# Tuning an antibody against an archaeal translin family protein

The target is a translin family protein from Archaea: MRYAGFVDGAEQEYAEARHVYSVITRQEILTPEEIGVEPVNYLAGLGDTTGELRRHILDLIRSGRAKEGERFLELMEEIHNLLMLFDYPEAVTKGLRRKSDLARSMLERTRGDLTNALELCKVEASLRHLHGKLKD

The starting antibody Fv, with VH and VL each numbered sequentially: VH: EVQLVESGGGLVQPGGSLRLSCAASGFTFKNNLFHWVRQAPGKGLEWVAVVVPLLDQTNYADSVKGRFTISADTSKNTAYLQMNSLRAEDTAVYYCSRTSLSNVIRLDYWGQGTLVTVSS VL: DIQMTQSPSSLSASVGDRVTITCRASQDIGDNLAWYQQKPGKAPKLLIYSADTLHSGVPSRFSGSRSGTDFTLTISSLQPEDFATYYCQQSKYHLLRFTFGQGTKVEIK

Backbone model:
């Protein structure tokens, strides 16, 4: 990245806000051009989006809509993989490694939560089906 | 259905230029990485280049760096390989392949290839 | 760059044989290795990714394993349709650079 060593907190917060809105409402990740911030701030804001995605998935689980969480988990995976594409020196990419590590942690925990919720849904459906066959 | 269709191959003289196209369908274009992989007659596979359309990031094999340019046009769902200063050793079938951003790197879909022949 | 050394370069085997192909990375790549099959005149097909995970639709006679930087593709019982050339590929994400092995041609009699 040409603008080495600088992370603009305002741009990072703006990028996160734009990403959260787009991911939640349209399930799409915006490009750097669509947001209009420096690449390092784009990536930092993208990494910060994983916490909001986890919260959204947990809200879906609590409301009995766990299956809808799968696309948002996929978005968390995409975000983590985008962060993993680059290996920038710390002087250039302040905090991006920490944000990438946090995003991975959020992804792993959310994957577990969603998997458990979806498996419980399958067990419940099977029990309802069996109960229907035994009703006499 | 996921499809990748290469085009633009042909016969060209040394020092010439060609542009290859890889038209993608059946998946969300910008959520993928696109690769060019080539295979010279009777030889093995050689990775050539990659583009990440979402970030407009690229990388190249050393054998083509400075001569080839990979790019992507999300509005047309198409990746390109601009090949300049072509040499006889660039003669190969050129394959387009992709990796979903949601996955670990793997080239899970391939086109059928387009032949580039560099000969006097 | 990470070099992938594949062996053998070719082999002949009978239907039903157990076939083993190896690939060695010049440095640690973790489980970031994929195996591809290519039949004459066709594009390659993905068989295995992440060293040991079977791609969807690939027969269970194919398997992959890792020991350090050594990777193995095994065909437990060779079938006539397995006549092909097999390639390993290092797939380490963070460098955006990818390397194939030289290939192993499997001939069936």
């Amino acid at each position: 990245m040409r603008y080495a060593g600088f992370v603009d907190g305002a741009e990072q917060e703006y990028a996160e806000a734009r990403h959260v809105y787009s991911v939640i409402t349209r399930q799409e990740i915006l490009t750097p051009e669509e947001i209009g911030v420096e690449p390092v701030n784009y990536l930092a804001g993208l990494g910060d989006t994983t916490g909001e995605l986890r919260r959204h998935i947990l809200d879906l689980i609590r409301s009995g809509r766990a299956k809808e969480g799968e696309r948002f988990l996929e978005l968390m995976e995409e975000i983590h993989n985008l962060l993993m594409l680059f290996d920038y020196p710390e002087a250039v990419t302040k905090g991006l490694r920490r944000k990438s590590d946090l995003a991975r942690s959020m992804l792993e925990r959310t994957r577990g939560d969603l998997t458990n919720a979806l498996e419980l849904c399958k067990v419940e459906a099977s029990l309802r089906h069996l109960h229907g066959k035994l009703k006499d | 259905e996921v499809q990748l269709v290469e085009s633009g191959g042909g016969l060209v003289q040394p020092g010439g230029s060609l542009r290859l196209s890889c038209a993608a369908s059946g998946f969300t274009f910008k959520n993928n990485l696109f690769h060019w992989v080539r295979q010279a007659p009777g030889k093995g596979l050689e990775w050539v280049a990659v583009v990440v359309p979402l970030l407009d990031q690229t990388n190249y094999a050393d054998s083509v760096k400075g001569r080839f340019t990979i790019s992507a046009d999300t509005s047309k769902n198409t990746a390109y390989l601009q090949m300049n200063s072509l040499r006889a050793e660039d003669t190969a079938v050129y394959y387009c392949s992709r990796t979903s951003l949601s996955n670990v790197i793997r080239l899970d879909y391939w086109g059928q290839g387009t032949l580039v022949t560099v000969s006097s | 760059d990470i070099q992938m050394t594949q062996s053998p370069s070719s082999l002949s085997a009978s239907v039903g044989d157990r076939v083993t192909i190896t690939c060695r990375a010049s440095q640690d790549i973790g489980d970031n290795l994929a195996w591809y099959q290519q039949k004459p005149g066709k594009a390659p097909k993905l068989l295995i990714y992440s060293a040991d995970t079977l791609h969807s639709g690939v027969p269970s006679r194919f398997s992959g394993s890792r020991s350090g930087t050594d990777f193995t593709l095994t065909i437990s019982s060779l079938q006539p349709e397995d006549f092909a050339t097999y390639y390993c590929q290092q797939s380490k994400y963070h460098l955006l650079r990818f390397t194939f092995g030289q290939g192993t041609k499997v001939e069936i009699k």

Every structure and outcome here comes from computational prediction rather than laboratory measurement.

## Candidate 1

Q: What happens when three leucines turn aromatic: L to Y at VH position 33, L to W at VH position 101 and L to Y at VL position 96? VH L33 has no stable contact, VH L101 touches target E78, N81 and L82, and VL L96 rests on target L85.

A: The candidate scores far below the starting design, which remains the working design. No reliable binding arrangement emerges, so crowding by the larger rings is only a guess.

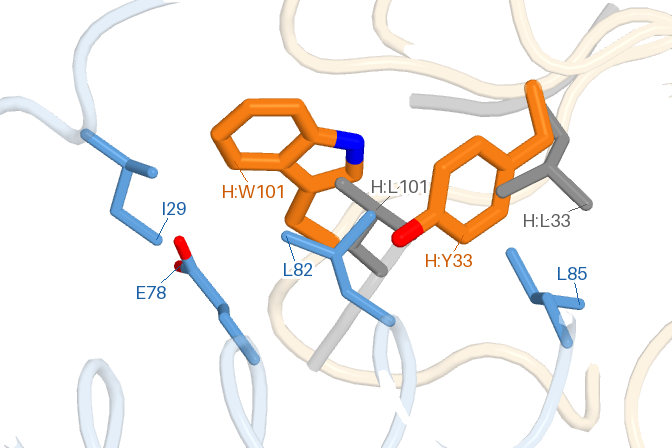
L to W at VH position 101 and L to Y at VH position 33, with old side chains gray, new ones orange, and target I29, E78, L82 and L85 blue. Only one of the repeated predictions is pictured each time, with dashes for its possible hydrogen bonds; the text goes by what most predictions agree on, which may be fewer bonds.

## Candidate 2

Q: What does V to P at VH position 104 do? This CDR-H3 valine makes no lasting contact with the target.

A: The candidate is predicted to bind better and becomes the working design. The proline has no lasting contact here either, though VH N31 gains a hydrogen bond to target E78. Proline restricts the backbone, so it may steady the loop in a useful shape.

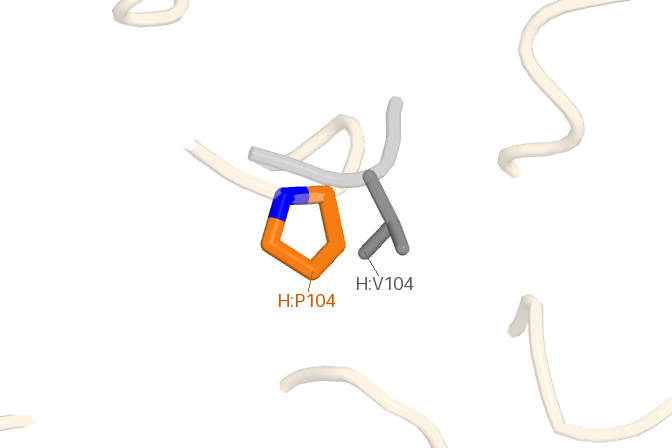
V to P at VH position 104, with no target residue near enough to draw.

## Candidate 3

Q: How about T to I at VH position 28, K to N at VH position 30 and H to Y at VL position 55? Of these, only VH K30 engages the target consistently, through a salt bridge with E34 and a hydrogen bond to the I29 backbone.

A: This comes out ahead in the prediction, and all three substitutions join the working design. VH I28 lies against target Q27 and E28, while VH N30 trades the salt bridge for a hydrogen bond to target E28 and keeps the backbone bond. VH N31 adds bonds to the target backbone at Q27 and I29, although VH L55 loses target P32, Y42 and F86.

VL Y55 makes no stable contact. A closer CDR-H1 fit is the likely explanation, but no single substitution can take the credit.

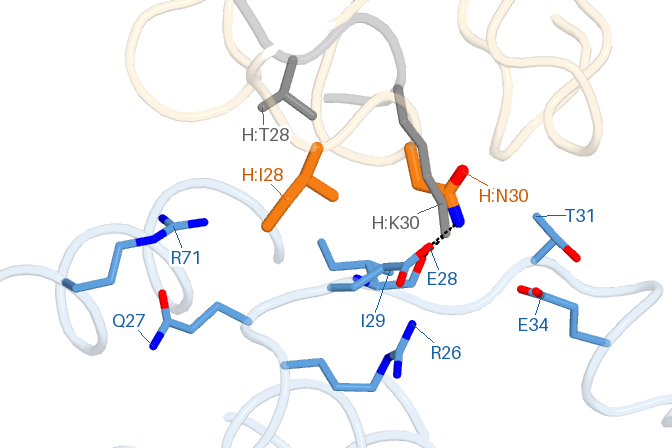
K to N at VH position 30 and T to I at VH position 28, near target Q27, E28, I29 and E34.

## Candidate 4

Q: What follows from three VH substitutions: V to R at position 52, S to G at position 102 and P to A at position 104? In the working design, V52 touches target L85, S102 meets target E74 and E78, and P104 now reaches target N81.

A: The candidate underperforms heavily in silico and is dropped. Its placement on the target is uncertain. Arginine may sit poorly beside a leucine, and glycine and alanine could loosen CDR-H3.

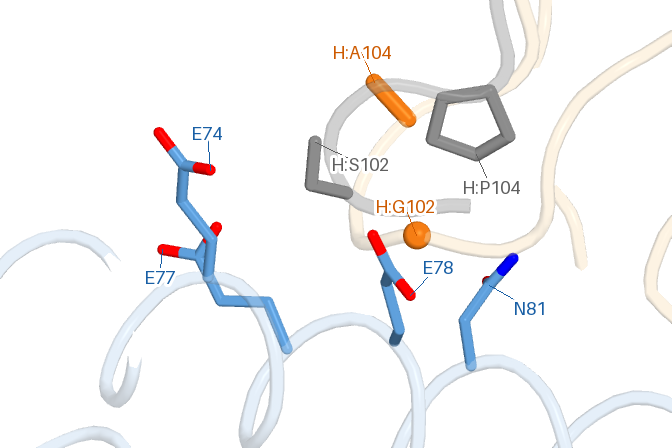
S to G at VH position 102 and P to A at VH position 104, with target E74, E77, E78 and N81.

## Candidate 5

Q: What about I to V at VH position 28, N to A at VH position 31 and Y to H at VL position 93? VH I28 touches target Q27 and E28, and VH N31 hydrogen-bonds to target Q27, I29 and E78. VL Y93 leans on target N81 and L85 and bonds to the N81 backbone.

A: Predicted binding is much worse, so the working design stands. VH V28 and VL H93 have no stable contacts, VH A31 only grazes target E78, and VH N30 loses its hydrogen bonds. Alanine has no polar side chain to offer, and weakening two separate patches together probably compounds the cost.

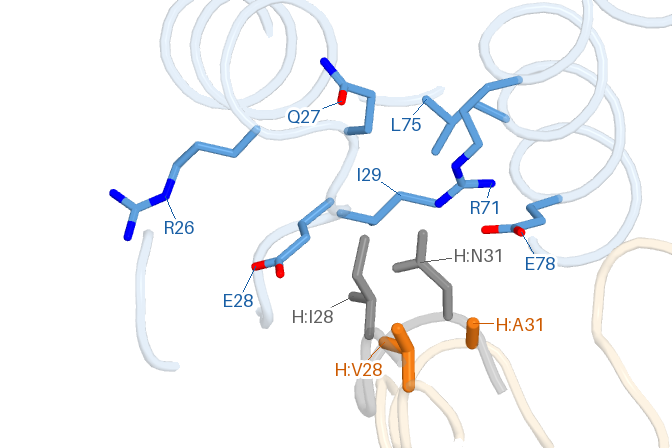
N to A at VH position 31 and I to V at VH position 28, near target Q27, E28, I29 and E78.

## Candidate 6

Q: How does N to D at VL position 32 fare? The asparagine sits in CDR-L1 without a regular target partner.

A: It scores about level with the working design and is not kept. The aspartate finds no partner either, so its charge is probably too distant to matter.

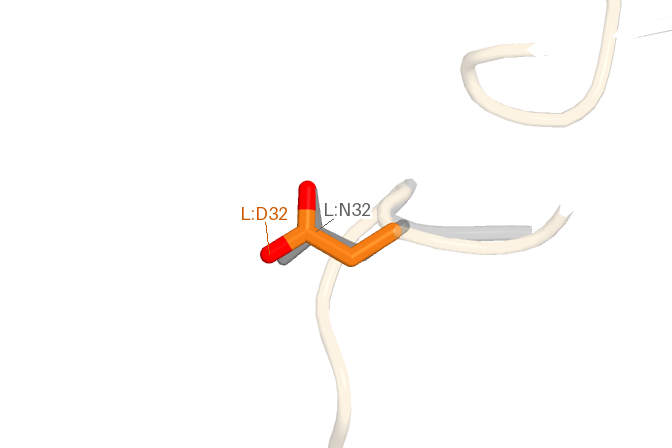
N to D at VL position 32, with no target residue within drawing range.

## Candidate 7

Q: What comes of V to I at VH position 52, L to T at VH position 55 and L to S at VL position 96? VH V52 and VL L96 both touch target L85, while VH L55 meets target L82.

A: The candidate comes out far behind in the prediction and is set aside. VH I52 still touches target L85 and VH T55 reaches target F86, but VL S96 has no stable contact and VL Y93 loses target L85. Small polar side chains likely cover this hydrophobic patch less well than leucines.

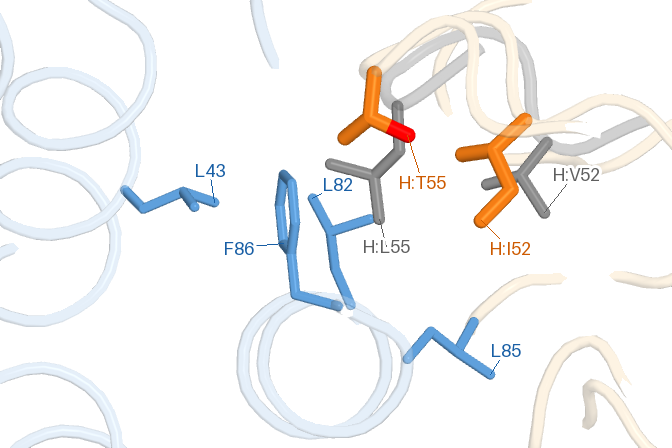
L to T at VH position 55 and V to I at VH position 52, with target L43, L82, L85 and F86.

## Candidate 8

Q: What does L to F at VH position 101 do on its own? The leucine nestles against target E78 and L82, and its backbone bonds to target N81.

A: The result scores far below the working design, so leucine stays. Phenylalanine keeps the same contacts, but VH N30 loses its hydrogen bonds to target E28 and I29, and VH N31 loses its bond to I29. The bulkier ring may shift the antibody enough to disturb CDR-H1, which would also fit the tryptophan in candidate 1.

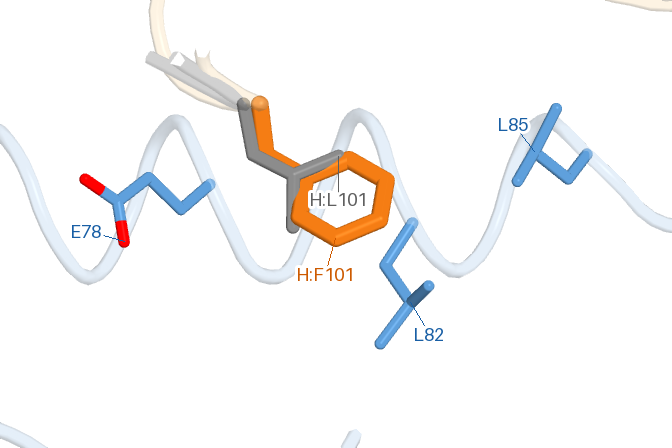
L to F at VH position 101, beside target E78, L82 and L85.

## Candidate 9

Q: What happens with L to I at VH position 55, Y to F at VL position 93 and L to F at VL position 96? VH L55 touches target L82, both VL residues touch target L85, and VL Y93 also bonds to the backbone of target N81.

A: This is predicted to bind much worse and is discarded. All three positions keep their packing, and VH I55 adds target F86. However, VL F93 lacks the hydroxyl and loses the backbone bond, while VH I28 loses its contacts and VH N30 its bond to target E28. Preserving hydrophobic character alone seems insufficient.

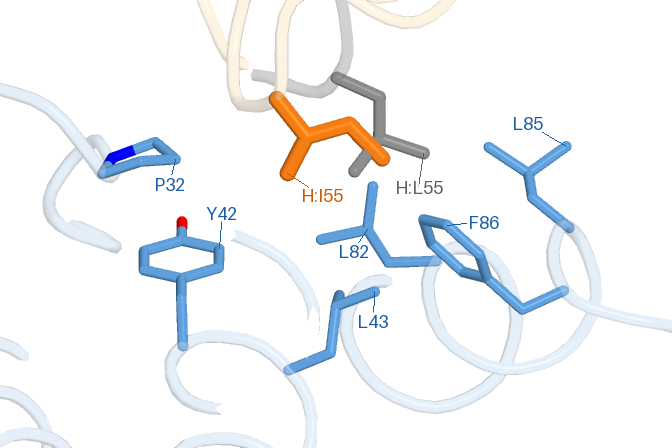
L to I at VH position 55, among target P32, Y42, L82 and F86.

## Candidate 10

Q: How does VH respond to I to S at position 28, L to H at position 54 and S to N at position 102? I28 touches target Q27 and E28, L54 sits among target I29, T31 and L82, and S102 meets target E74 and E78.

A: The candidate underperforms by a wide margin in silico and is not carried forward. There is no dependable structure to inspect. One possibility is that polar histidine suits the largely hydrophobic site of VH L54 poorly.

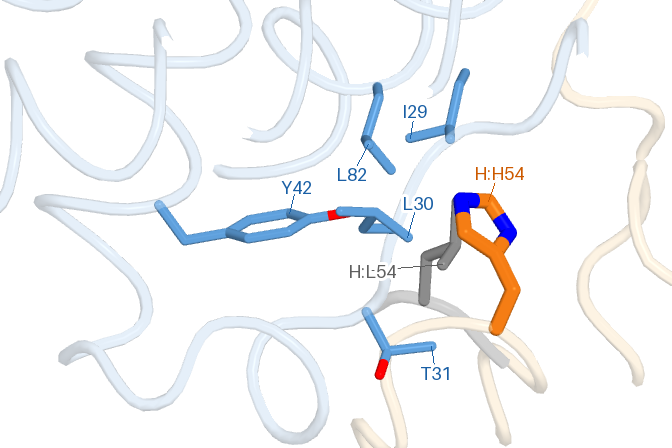
L to H at VH position 54, with target I29, L30, T31, Y42 and L82.

## Candidate 11

Q: What is the effect of H to P at VL position 94, where histidine only brushes target L85?

A: It comes out far behind in the prediction, and histidine stays. Proline brushes the same residue, so local contacts do not explain the drop. Farther away, VH L55 and Q57 gain contacts while VH I28 and N30 lose some. Proline may reshape CDR-L3 and tilt the antibody.

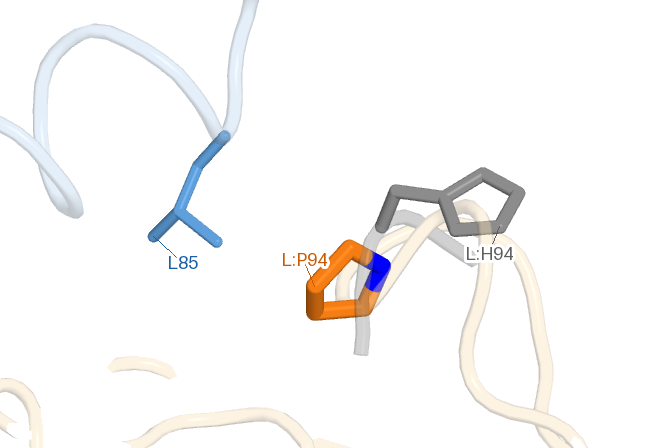
H to P at VL position 94, beside target L85.

## Candidate 12

Q: What about L to E at VH position 101, S to N at VH position 102 and Y to N at VL position 93? Between them, the old residues cover the target's helical E74, E78, N81, L82 and L85.

A: The candidate scores far below the working design, which is retained. The complex cannot be modelled with confidence. Glutamate near target E78 could be repelled, and removing leucine and tyrosine probably sacrifices packing.

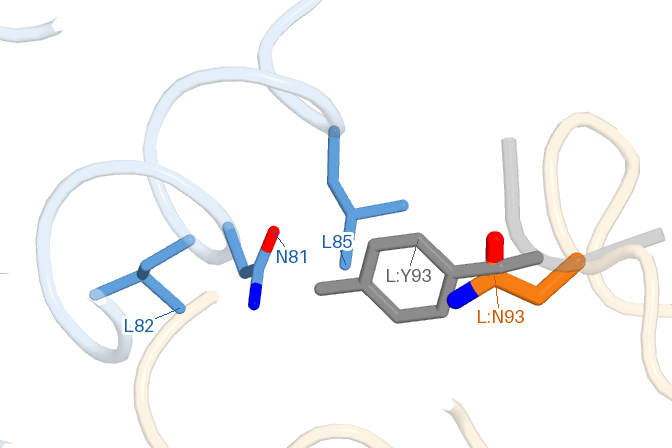
Y to N at VL position 93, overlaid on the earlier design's pose, with target N81, L82 and L85.

## Candidate 13

Q: What results in VH from N to Y at position 30, L to V at position 55 and S to D at position 100? N30 hydrogen-bonds to target E28 and I29, L55 touches target L82, and S100 skims target E78.

A: The candidate is predicted to bind worse and is left out. VH V55 adds target P32, Y42 and F86, but VH Y30 only grazes target Q27 through I29, and VH D100 puts a negative charge near target E78. Lost hydrogen bonds and repulsion plausibly outweigh the extra packing.

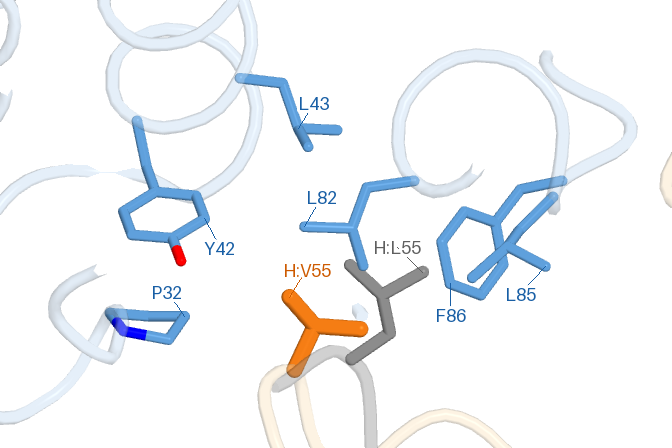
L to V at VH position 55, among target P32, Y42, L82 and F86.

## Candidate 14

Q: How do N to S at position 31, L to V at position 54 and Q to L at position 57 fare in VH? N31 bonds to target Q27, I29 and E78, L54 touches target I29, T31 and L82, and Q57 rests on target L85 and bonds to its backbone.

A: The prediction is roughly a tie, and the working design is unchanged. VH S31 bonds to target R71 and E78, VH V54 keeps the leucine's partners, and VH L57 covers target L85 and F86. VH L55 regains target P32, Y42 and F86, while VH N30 loses its hydrogen bonds. The new contacts appear to offset the lost ones.

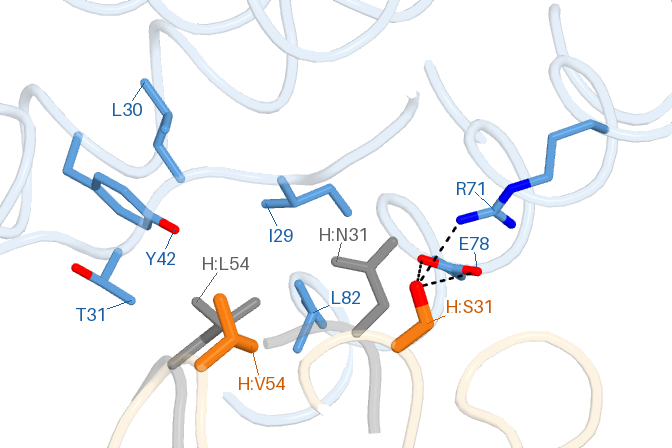
L to V at VH position 54 and N to S at VH position 31, with target I29, T31, R71, E78 and L82.

## What this target wants from a binder

The best design is candidate 3, which scores far above the start and has a confidently predicted interface. It carries T to I at position 28, K to N at position 30 and V to P at position 104 in VH, plus H to Y at position 55 in VL.

Its sequence is: VH: EVQLVESGGGLVQPGGSLRLSCAASGFIFNNNLFHWVRQAPGKGLEWVAVVVPLLDQTNYADSVKGRFTISADTSKNTAYLQMNSLRAEDTAVYYCSRTSLSNPIRLDYWGQGTLVTVSS VL: DIQMTQSPSSLSASVGDRVTITCRASQDIGDNLAWYQQKPGKAPKLLIYSADTLYSGVPSRFSGSRSGTDFTLTISSLQPEDFATYYCQQSKYHLLRFTFGQGTKVEIK

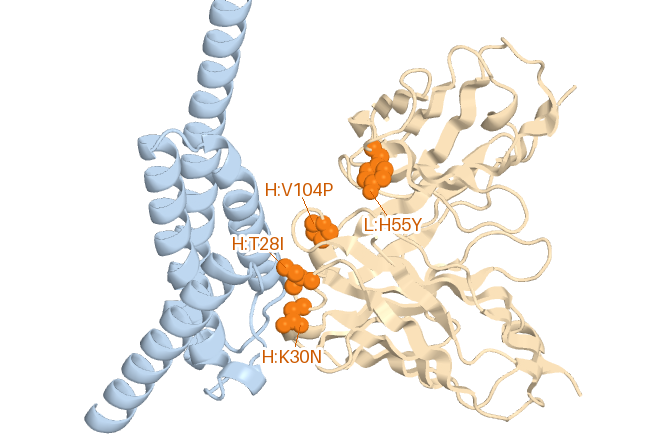
The final complex, with the target pale blue, the binder pale orange and side chains that differ from the start as orange spheres.

Along the target's Q27 to I29 loop, the predictions favor VH I28 for packing and compact hydrogen-bonding side chains at VH positions 30 and 31. Asparagine serves at both, though serine at 31 is tolerated in one combination.

Around target L82 and L85, they favor moderately sized aliphatic residues: VH V52, L54, L55 and L101, and VL L96. VL Y93 adds a ring and a hydrogen bond at target N81. In CDR-H3, the preferred design has small VH S102 against target E74 and E78, with proline at VH position 104.

The clearest things to avoid, each tested alone, are phenylalanine at VH position 101 and proline at VL position 94. With less certainty, the combined substitutions argue against acidic residues near target E78 and polar replacements on the hydrophobic patch.